User: How does this 76-residue minibinder sit on its target, an HPr domain-containing protein from Halobacteriovorax?

Target: MNKDITVKKEHGLHARPAAEFVKLASTFESEITLKYNDEEVDAKSIMSIMSLGVSTGETLNISIEGTDQDAALASITNFLTEV

Starting design: SRRARARRIAREMREAVDEDEDDTDDARTAKSDARLVADDLEKRQKIAGAKRILRMMHGEYPSSEMLRRILALFDQ

Here is the predicted structure of the unmutated complex.
């Protein structure tokens, strides 16, 4: 499954929020891929997520596939849209 | 080789994390983050990227002896 999400998180996916996002993503068994600016990266890689540098207000695509994909999508959507 | 260097740095990072006796909330966060970086470094071997992230973490927690020790590994 995949979904476009507009990041509302303060500081986007830089520094501390990026680390917290990776920790959250790593709790799920599903494969989680972020797509942004024609880059496609593993959401469980802290170096990859920080290299994307997604700012607040930007839209990214999340692709999730696995047995817990619905829970993963809900949690990640809440994280990225939380202020 | 880059692979061998990345593996050595990741191993020594984990040792520094395990040996650190600081148990504050900041220290626990830094340990968790450092483990994420070590795993990613060993898998992807992007040494300069790992160093940049660790420098940023050290800026957030400058009194951390663990992070200072870890950063020194990248100069070897």
């Amino acid at each position: 499954m995949n979904k476009d999400i507009t990041v509302k998180k303060e500081h986007g996916l830089h520094a501390r929020p990026a680390a917290e996002f990776v920790k959250l993503a790593s709790t799920f068994e599903s494969e989680i891929t972020l797509k942004y600016n024609d880059e496609e990266v593993d959401a469980k890689s802290i170096m990859s997520i920080m290299s994307l540098g997604v700012s607040t207000g930007e839209t990214l695509n999340i692709s999730i596939e696995g047995t817990d994909q619905d829970a993963a999508l809900a949690s990640i959507t809440n994280f990225l849209t939380e202020v | 080789s880059r692979r061998a260097r990345a593996r050595r740095i990741a191993r020594e990072m984990r040792e520094a994390v395990d040996e650190d006796e600081d148990d504050t909330d900041d220290a626990r966060t830094a340990k968790s983050d450092a483990r994420l970086v070590a795993d990613d470094l060993e898998k992807r071997q992007k040494i300069a990227g790992a160093k940049r992230i660790l420098r940023m973490m050290h800026g957030e927690y400058p009194s951390s002896e663990m992070l200072r020790r870890i950063l020194a590994l990248f100069d070897q």

Model: All structures and outcomes here come from computation, not from experiments. On binder helix 2, Asp40 hydrogen-bonds to target Ser45 and the backbone of Ile46 and Met47, while binder Leu36 and Val37 rest against target Val22, Lys23 and Ile46. On helix 3, Ile53 and Met56 together cover target Ala15, Met47 and Met50. Salt bridges join binder Asp33 to target Arg16 and Lys23, binder Arg44 to target Asp42, and binder Glu60 to target Arg16.

User: Each trial alters the parent sequence, the best binder so far. What do Asp40Tyr and Ile53Trp do?

Model: Predicted binding is far weaker, with no reliable placement of the binder. Tyrosine removes the small carboxylate that meets the target backbone, and tryptophan may crowd target Met47 and Met50.

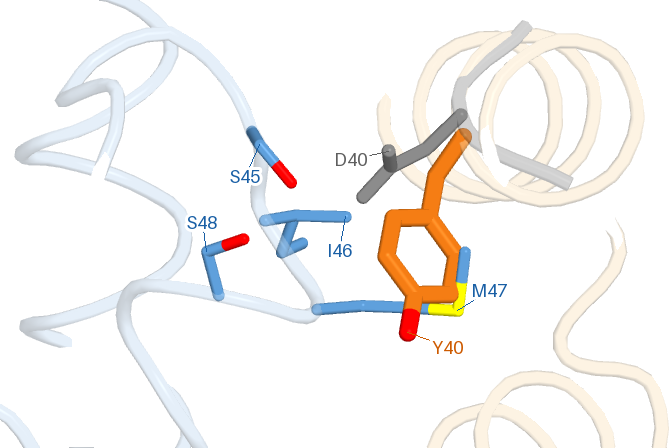
Asp40Tyr, overlaid on the parent's pose near target Ser45, Ile46 and Met47, with the old side chain gray, the new one orange and target residues blue. Here and below, any dashes link polar atoms that lie close in one sampled model; some don't hold up in repeat predictions, and the text doesn't count them.

User: What about Asp40Asn with Glu60Asp?

Model: The pair is far inferior by the score, and its pose is uncertain. Asparagine keeps aspartate's size but loses the charge that probably suits the backbone amides at the start of the target helix. Binder Asp60 may be too short to reach target Arg16.

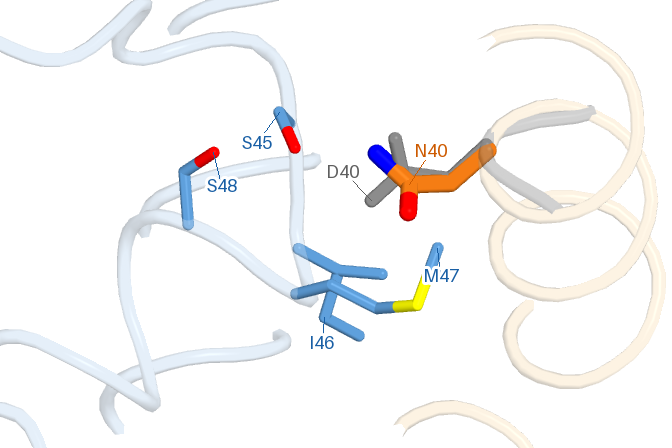
Asp40Asn, overlaid on the parent's pose beside target Ser45, Ile46 and Met47.

User: And Ile53Leu with Glu60Lys?

Model: This is predicted to be strongly deleterious. No dependable pose emerges, but lysine could repel target Arg16, which glutamate attracts, and leucine changes the branching against target Met47 and Met50.

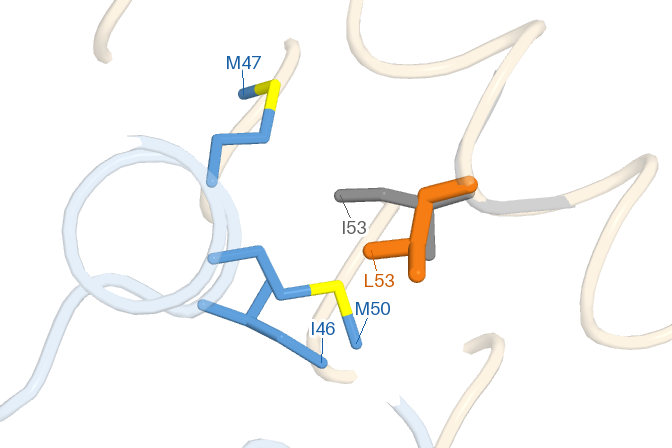
Ile53Leu, overlaid on the parent's pose near target Ile46, Met47 and Met50.

User: How do Ser32Glu and Ile53Tyr fare?

Model: Predicted binding is weaker. In the parent, Ser32 only grazes target Lys23, while Ile53 lies against target Met47 and Met50. A bulky ring with a polar tip may suit those methionines poorly, though the variant's contacts are unresolved.

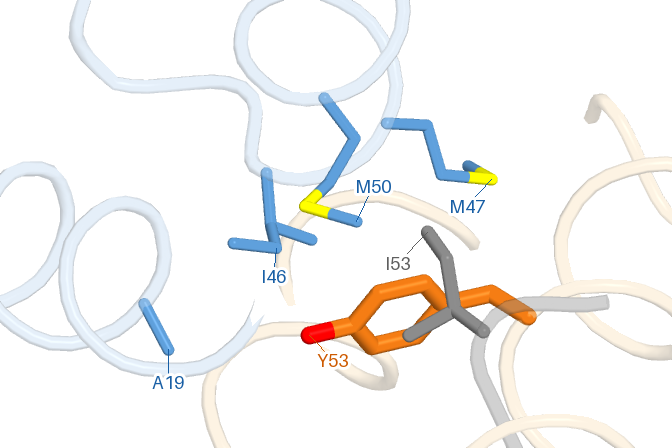
Ile53Tyr among target Ala19, Ile46, Met47 and Met50.

User: What follows from Leu41Glu and Lys46Arg?

Model: The variant is much inferior by the score and cannot be placed with confidence. Originally, binder Leu41 brushes target Met47, and Lys46 leans on it from a binder loop. A new carboxylate or a broader charged group may be unwelcome beside this nonpolar side chain.

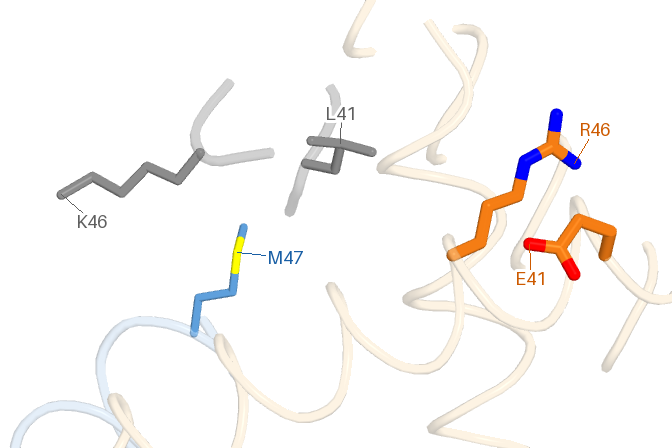
Leu41Glu and Lys46Arg, overlaid on the parent's pose around target Met47.

User: What about Asp40Leu with Ile53Pro?

Model: Predicted binding is much weaker, leaving no trustworthy pose. Leucine's side chain cannot make aspartate's hydrogen bonds, and proline probably distorts binder helix 3 where it meets the target methionines.

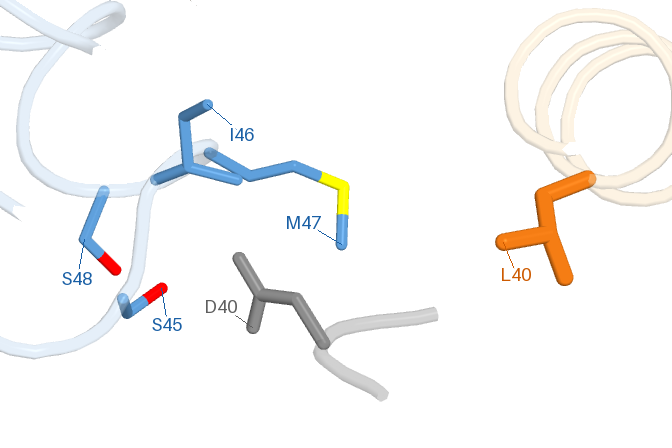
Asp40Leu, overlaid on the parent's pose next to target Ser45, Ile46 and Met47.

User: And Asp25Glu with Asp33Val?

Model: This pair is far superior by the score and becomes the parent sequence. Binder Asp25 has no stable partner, whereas the longer Glu25 forms a salt bridge with target Arg16. Position 33 gives up its bridges to target Arg16 and Lys23, and valine lightly meets target Ala15, Ala19 and Met50. Plausibly, a charge leaves a nonpolar patch while Arg16 finds another partner, although neither substitution is tested alone.

Elsewhere, binder Leu36 gains packing with target Ala19, and binder Met57 with target Met50. Binder Arg44 loses its hydrogen bond to target Ser45, and binder Lys46 and Met56 loosen from target Met47 and Met50, respectively.

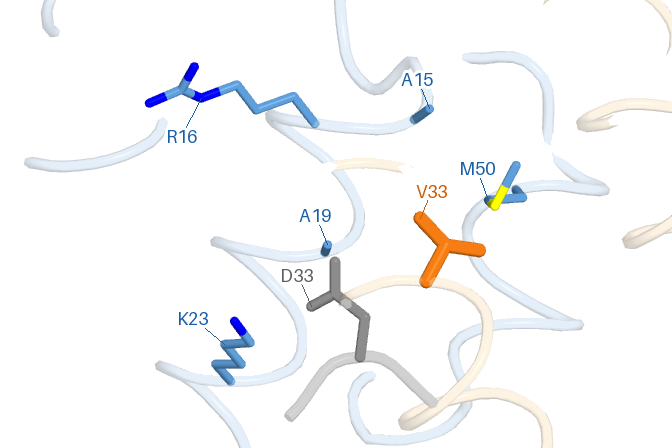
Asp33Val amid target Ala15, Arg16, Ala19, Lys23 and Met50.

User: With Glu25 and Val33 carried forward, what do Thr29Gln and Val33Met do?

Model: They are predicted to be deleterious. Binder Thr29 lies against target Ala15 and Arg16; glutamine adds a hydrogen bond to Arg16 but leaves Ala15. Methionine makes fuller contact than valine, with target Ala15, Ala19 and Ile46, yet binder Met57 loses its packing against target Met50. The longer side chains may disturb the neighboring fit.

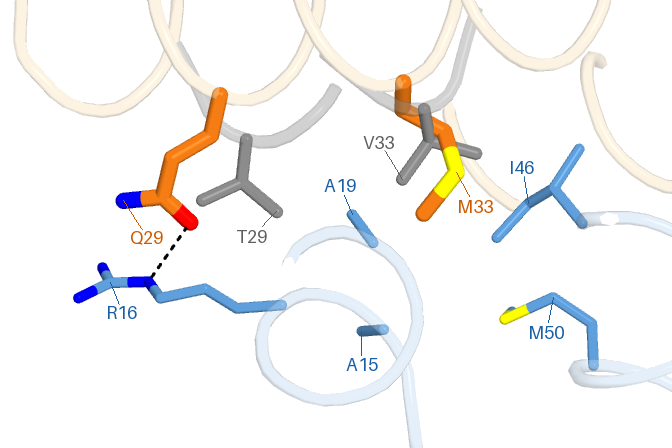
Thr29Gln and Val33Met near target Ala15, Arg16, Ala19 and Ile46.

User: How about Gly49Tyr and Ile53Val?

Model: The result is inferior by the score. Tyrosine, like glycine, only skims target Met47, so its bulk seems to buy little. Valine keeps contact with target Met47 and Met50. Binder Met56 regains target Met50, while binder Leu36 loses target Lys23.

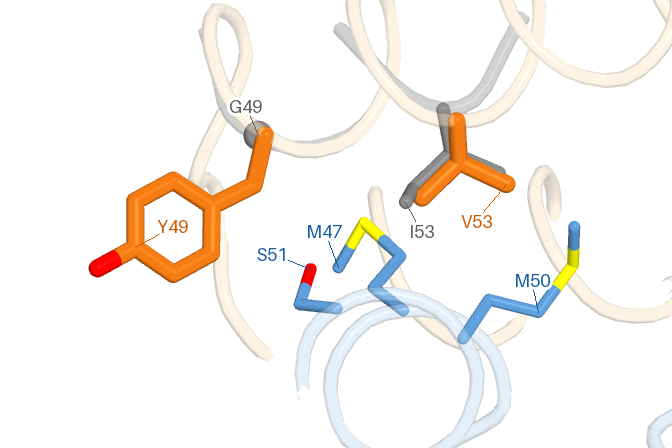
Gly49Tyr and Ile53Val beside target Met47, Met50 and Ser51.

User: What happens with Leu36Trp and Asp40Met?

Model: Predicted binding is far weaker, and the binder's position is unclear. Binder Leu36 fits among target Ala19, Val22, Lys23 and Ile46, where tryptophan may be too large. Methionine cannot replace aspartate's hydrogen bonds to target Ser45 and the adjoining backbone.

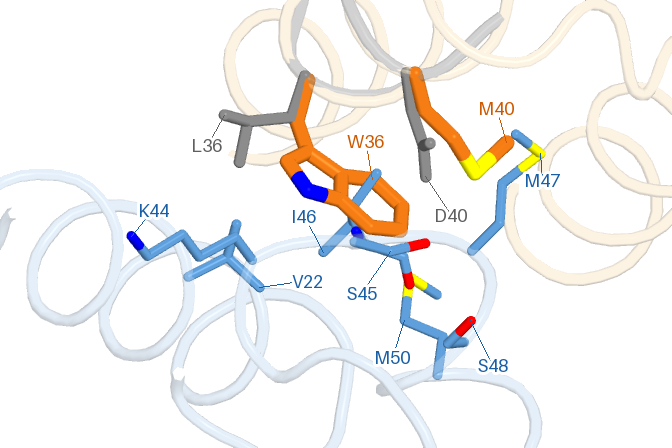
Leu36Trp and Asp40Met, overlaid on the parent's pose near target Val22, Ser45, Ile46 and Met47.

User: And Ser32Glu with Ile53Val?

Model: This is predicted to be about neutral, so the parent sequence stays. Serine's hydrogen bond to target Lys23 becomes a salt bridge, valine still meets both target methionines, and binder Thr29 gains a hydrogen bond to target Arg16. Both substitutions may be tolerated, or their effects may cancel.

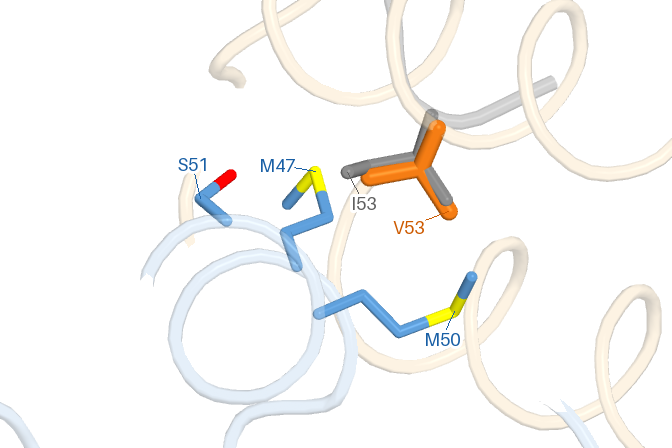
Ile53Val with target Met47, Met50 and Ser51.

User: What do Thr29Gln and Leu41Met give?

Model: They give a variant far inferior by the score. Glutamine keeps target Arg16 but drops Ala15, and methionine, like leucine, hardly reaches target Met47. Binder Met57 again loses target Met50. These modest changes do not explain so large a decline.

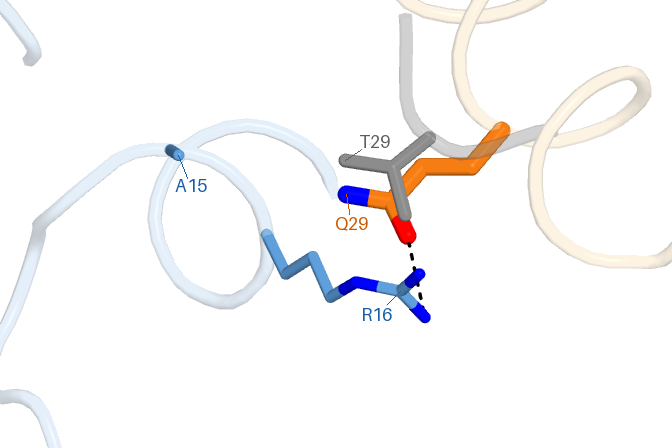
Thr29Gln beside target Ala15 and Arg16.

User: How do Val33Glu and Leu36Asp compare?

Model: They are predicted to be highly deleterious, with no convincing pose. Two nonpolar side chains facing the patch around target Ala19, Val22 and Ile46 become carboxylates, which are probably costly to bury there.

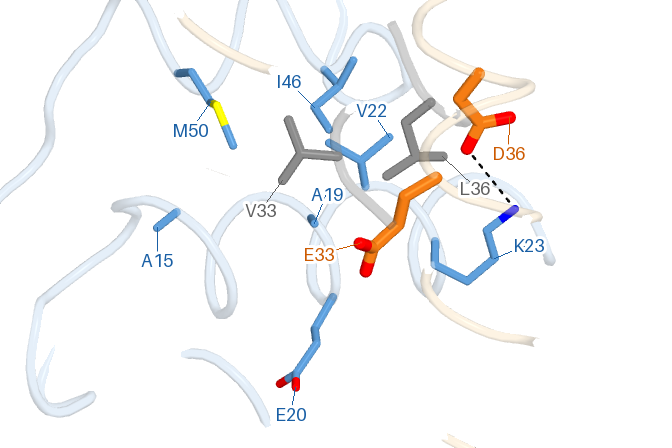
Val33Glu and Leu36Asp near target Ala15, Ala19, Glu20, Val22 and Ile46.

User: What about Arg44His with Lys46Tyr?

Model: Predicted binding is much weaker. Arginine's salt bridge to target Asp42 disappears, and the shorter, mostly uncharged histidine finds no lasting partner. Tyrosine, like lysine, only brushes target Met47. The lost bridge is a likely cause, though it is not isolated.

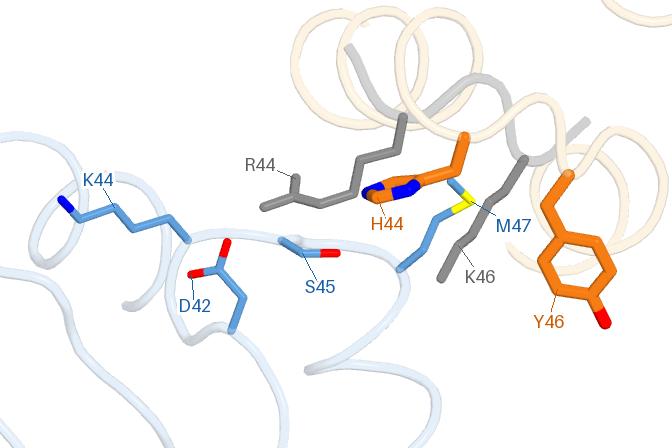
Arg44His and Lys46Tyr near target Asp42, Ser45 and Met47.

User: And Thr29Asp with Ile53Val?

Model: By the score, this is inferior. Aspartate forms a salt bridge with target Arg16 but lacks threonine's contact with target Ala15, while valine retains both methionine contacts. With binder Glu25 already pairing with that arginine, another acid may add little.

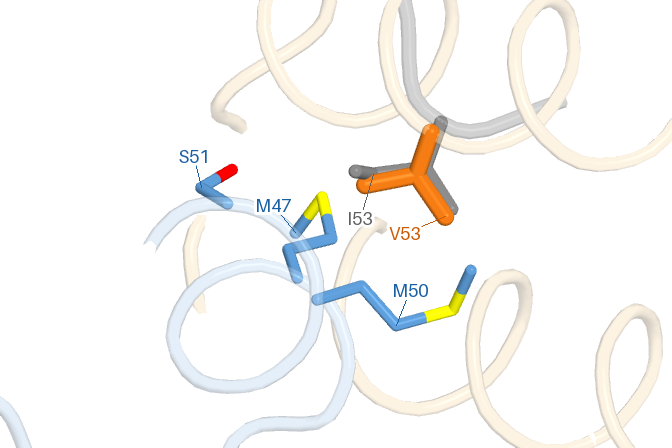
Ile53Val next to target Met47, Met50 and Ser51.

User: How do Gly49Leu and Met57Leu fare?

Model: They are predicted to be beneficial, and both enter the parent sequence. Binder Leu49 settles against target Met47, which glycine scarcely reaches. Position 57 trades packing with target Met50 for a light touch on target Ala15. Binder Val37 gains target Met47, binder Ile53 gains target Ser51, and binder Thr29 hydrogen-bonds to target Arg16, though binder Leu36 leaves target Val22. Fuller nonpolar cover of Met47 may explain the gain, but the credit belongs to the pair.

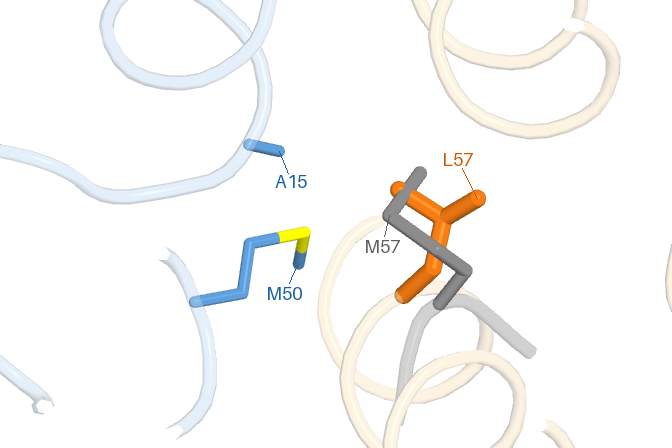
Met57Leu near target Ala15 and Met50.

User: What do Ser32Trp and Lys46Thr do to that parent?

Model: Predicted binding is far weaker. Tryptophan replaces serine's hydrogen bond to target Lys23 with packing against target Ala19 and Lys23, and binder Leu36 loses both, suggesting displacement. Threonine, like lysine, only grazes target Met47. Binder Glu60 gains target Ala15, but binder Asp40 loses its hydrogen bond to target Ser45.

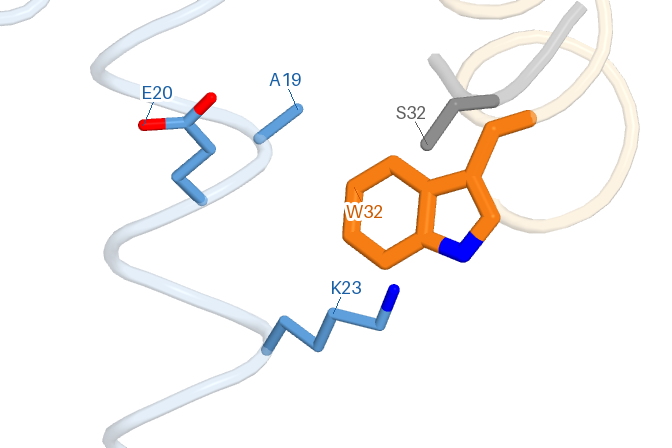
Ser32Trp beside target Ala19, Glu20 and Lys23.

User: Which design is best overall?

Model: The one carrying Asp25Glu, Asp33Val, Gly49Leu and Met57Leu is far superior to the start by the score, with a confidently predicted interface.

Final design: SRRARARRIAREMREAVDEDEDDTEDARTAKSVARLVADDLEKRQKIALAKRILRMLHGEYPSSEMLRRILALFDQ

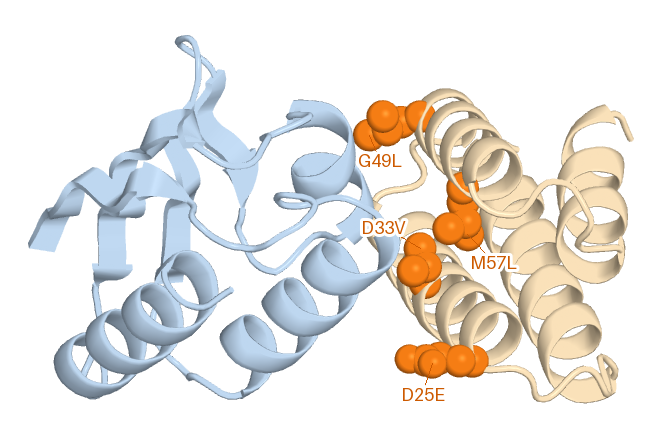
The whole final complex, with the target pale blue, the binder pale orange and side chains that differ from the start as orange spheres.

User: What does this target want from a binder?

Model: The predictions favor a nonpolar center with well-placed polar anchors, although paired substitutions leave each position's role an inference. Binder Val33, Leu36 and Val37 offer moderate aliphatic side chains to target Ala15, Ala19, Ile46 and Met47, while binder Leu49 and Ile53 cover the target methionines. Aspartate is favored at binder position 40, facing target Ser45 and the nearby backbone. Around the edge, binder Glu25 and Thr29 hold target Arg16, binder Ser32 meets target Lys23, and binder Arg44 reaches target Asp42.

The predictions disfavor variants that replace binder Asp40 or Arg44, put acids at binder positions 33, 36 or 41, or add aromatic bulk at 32, 36, 49 or 53. A new contact appears most useful when it leaves the main anchors in place.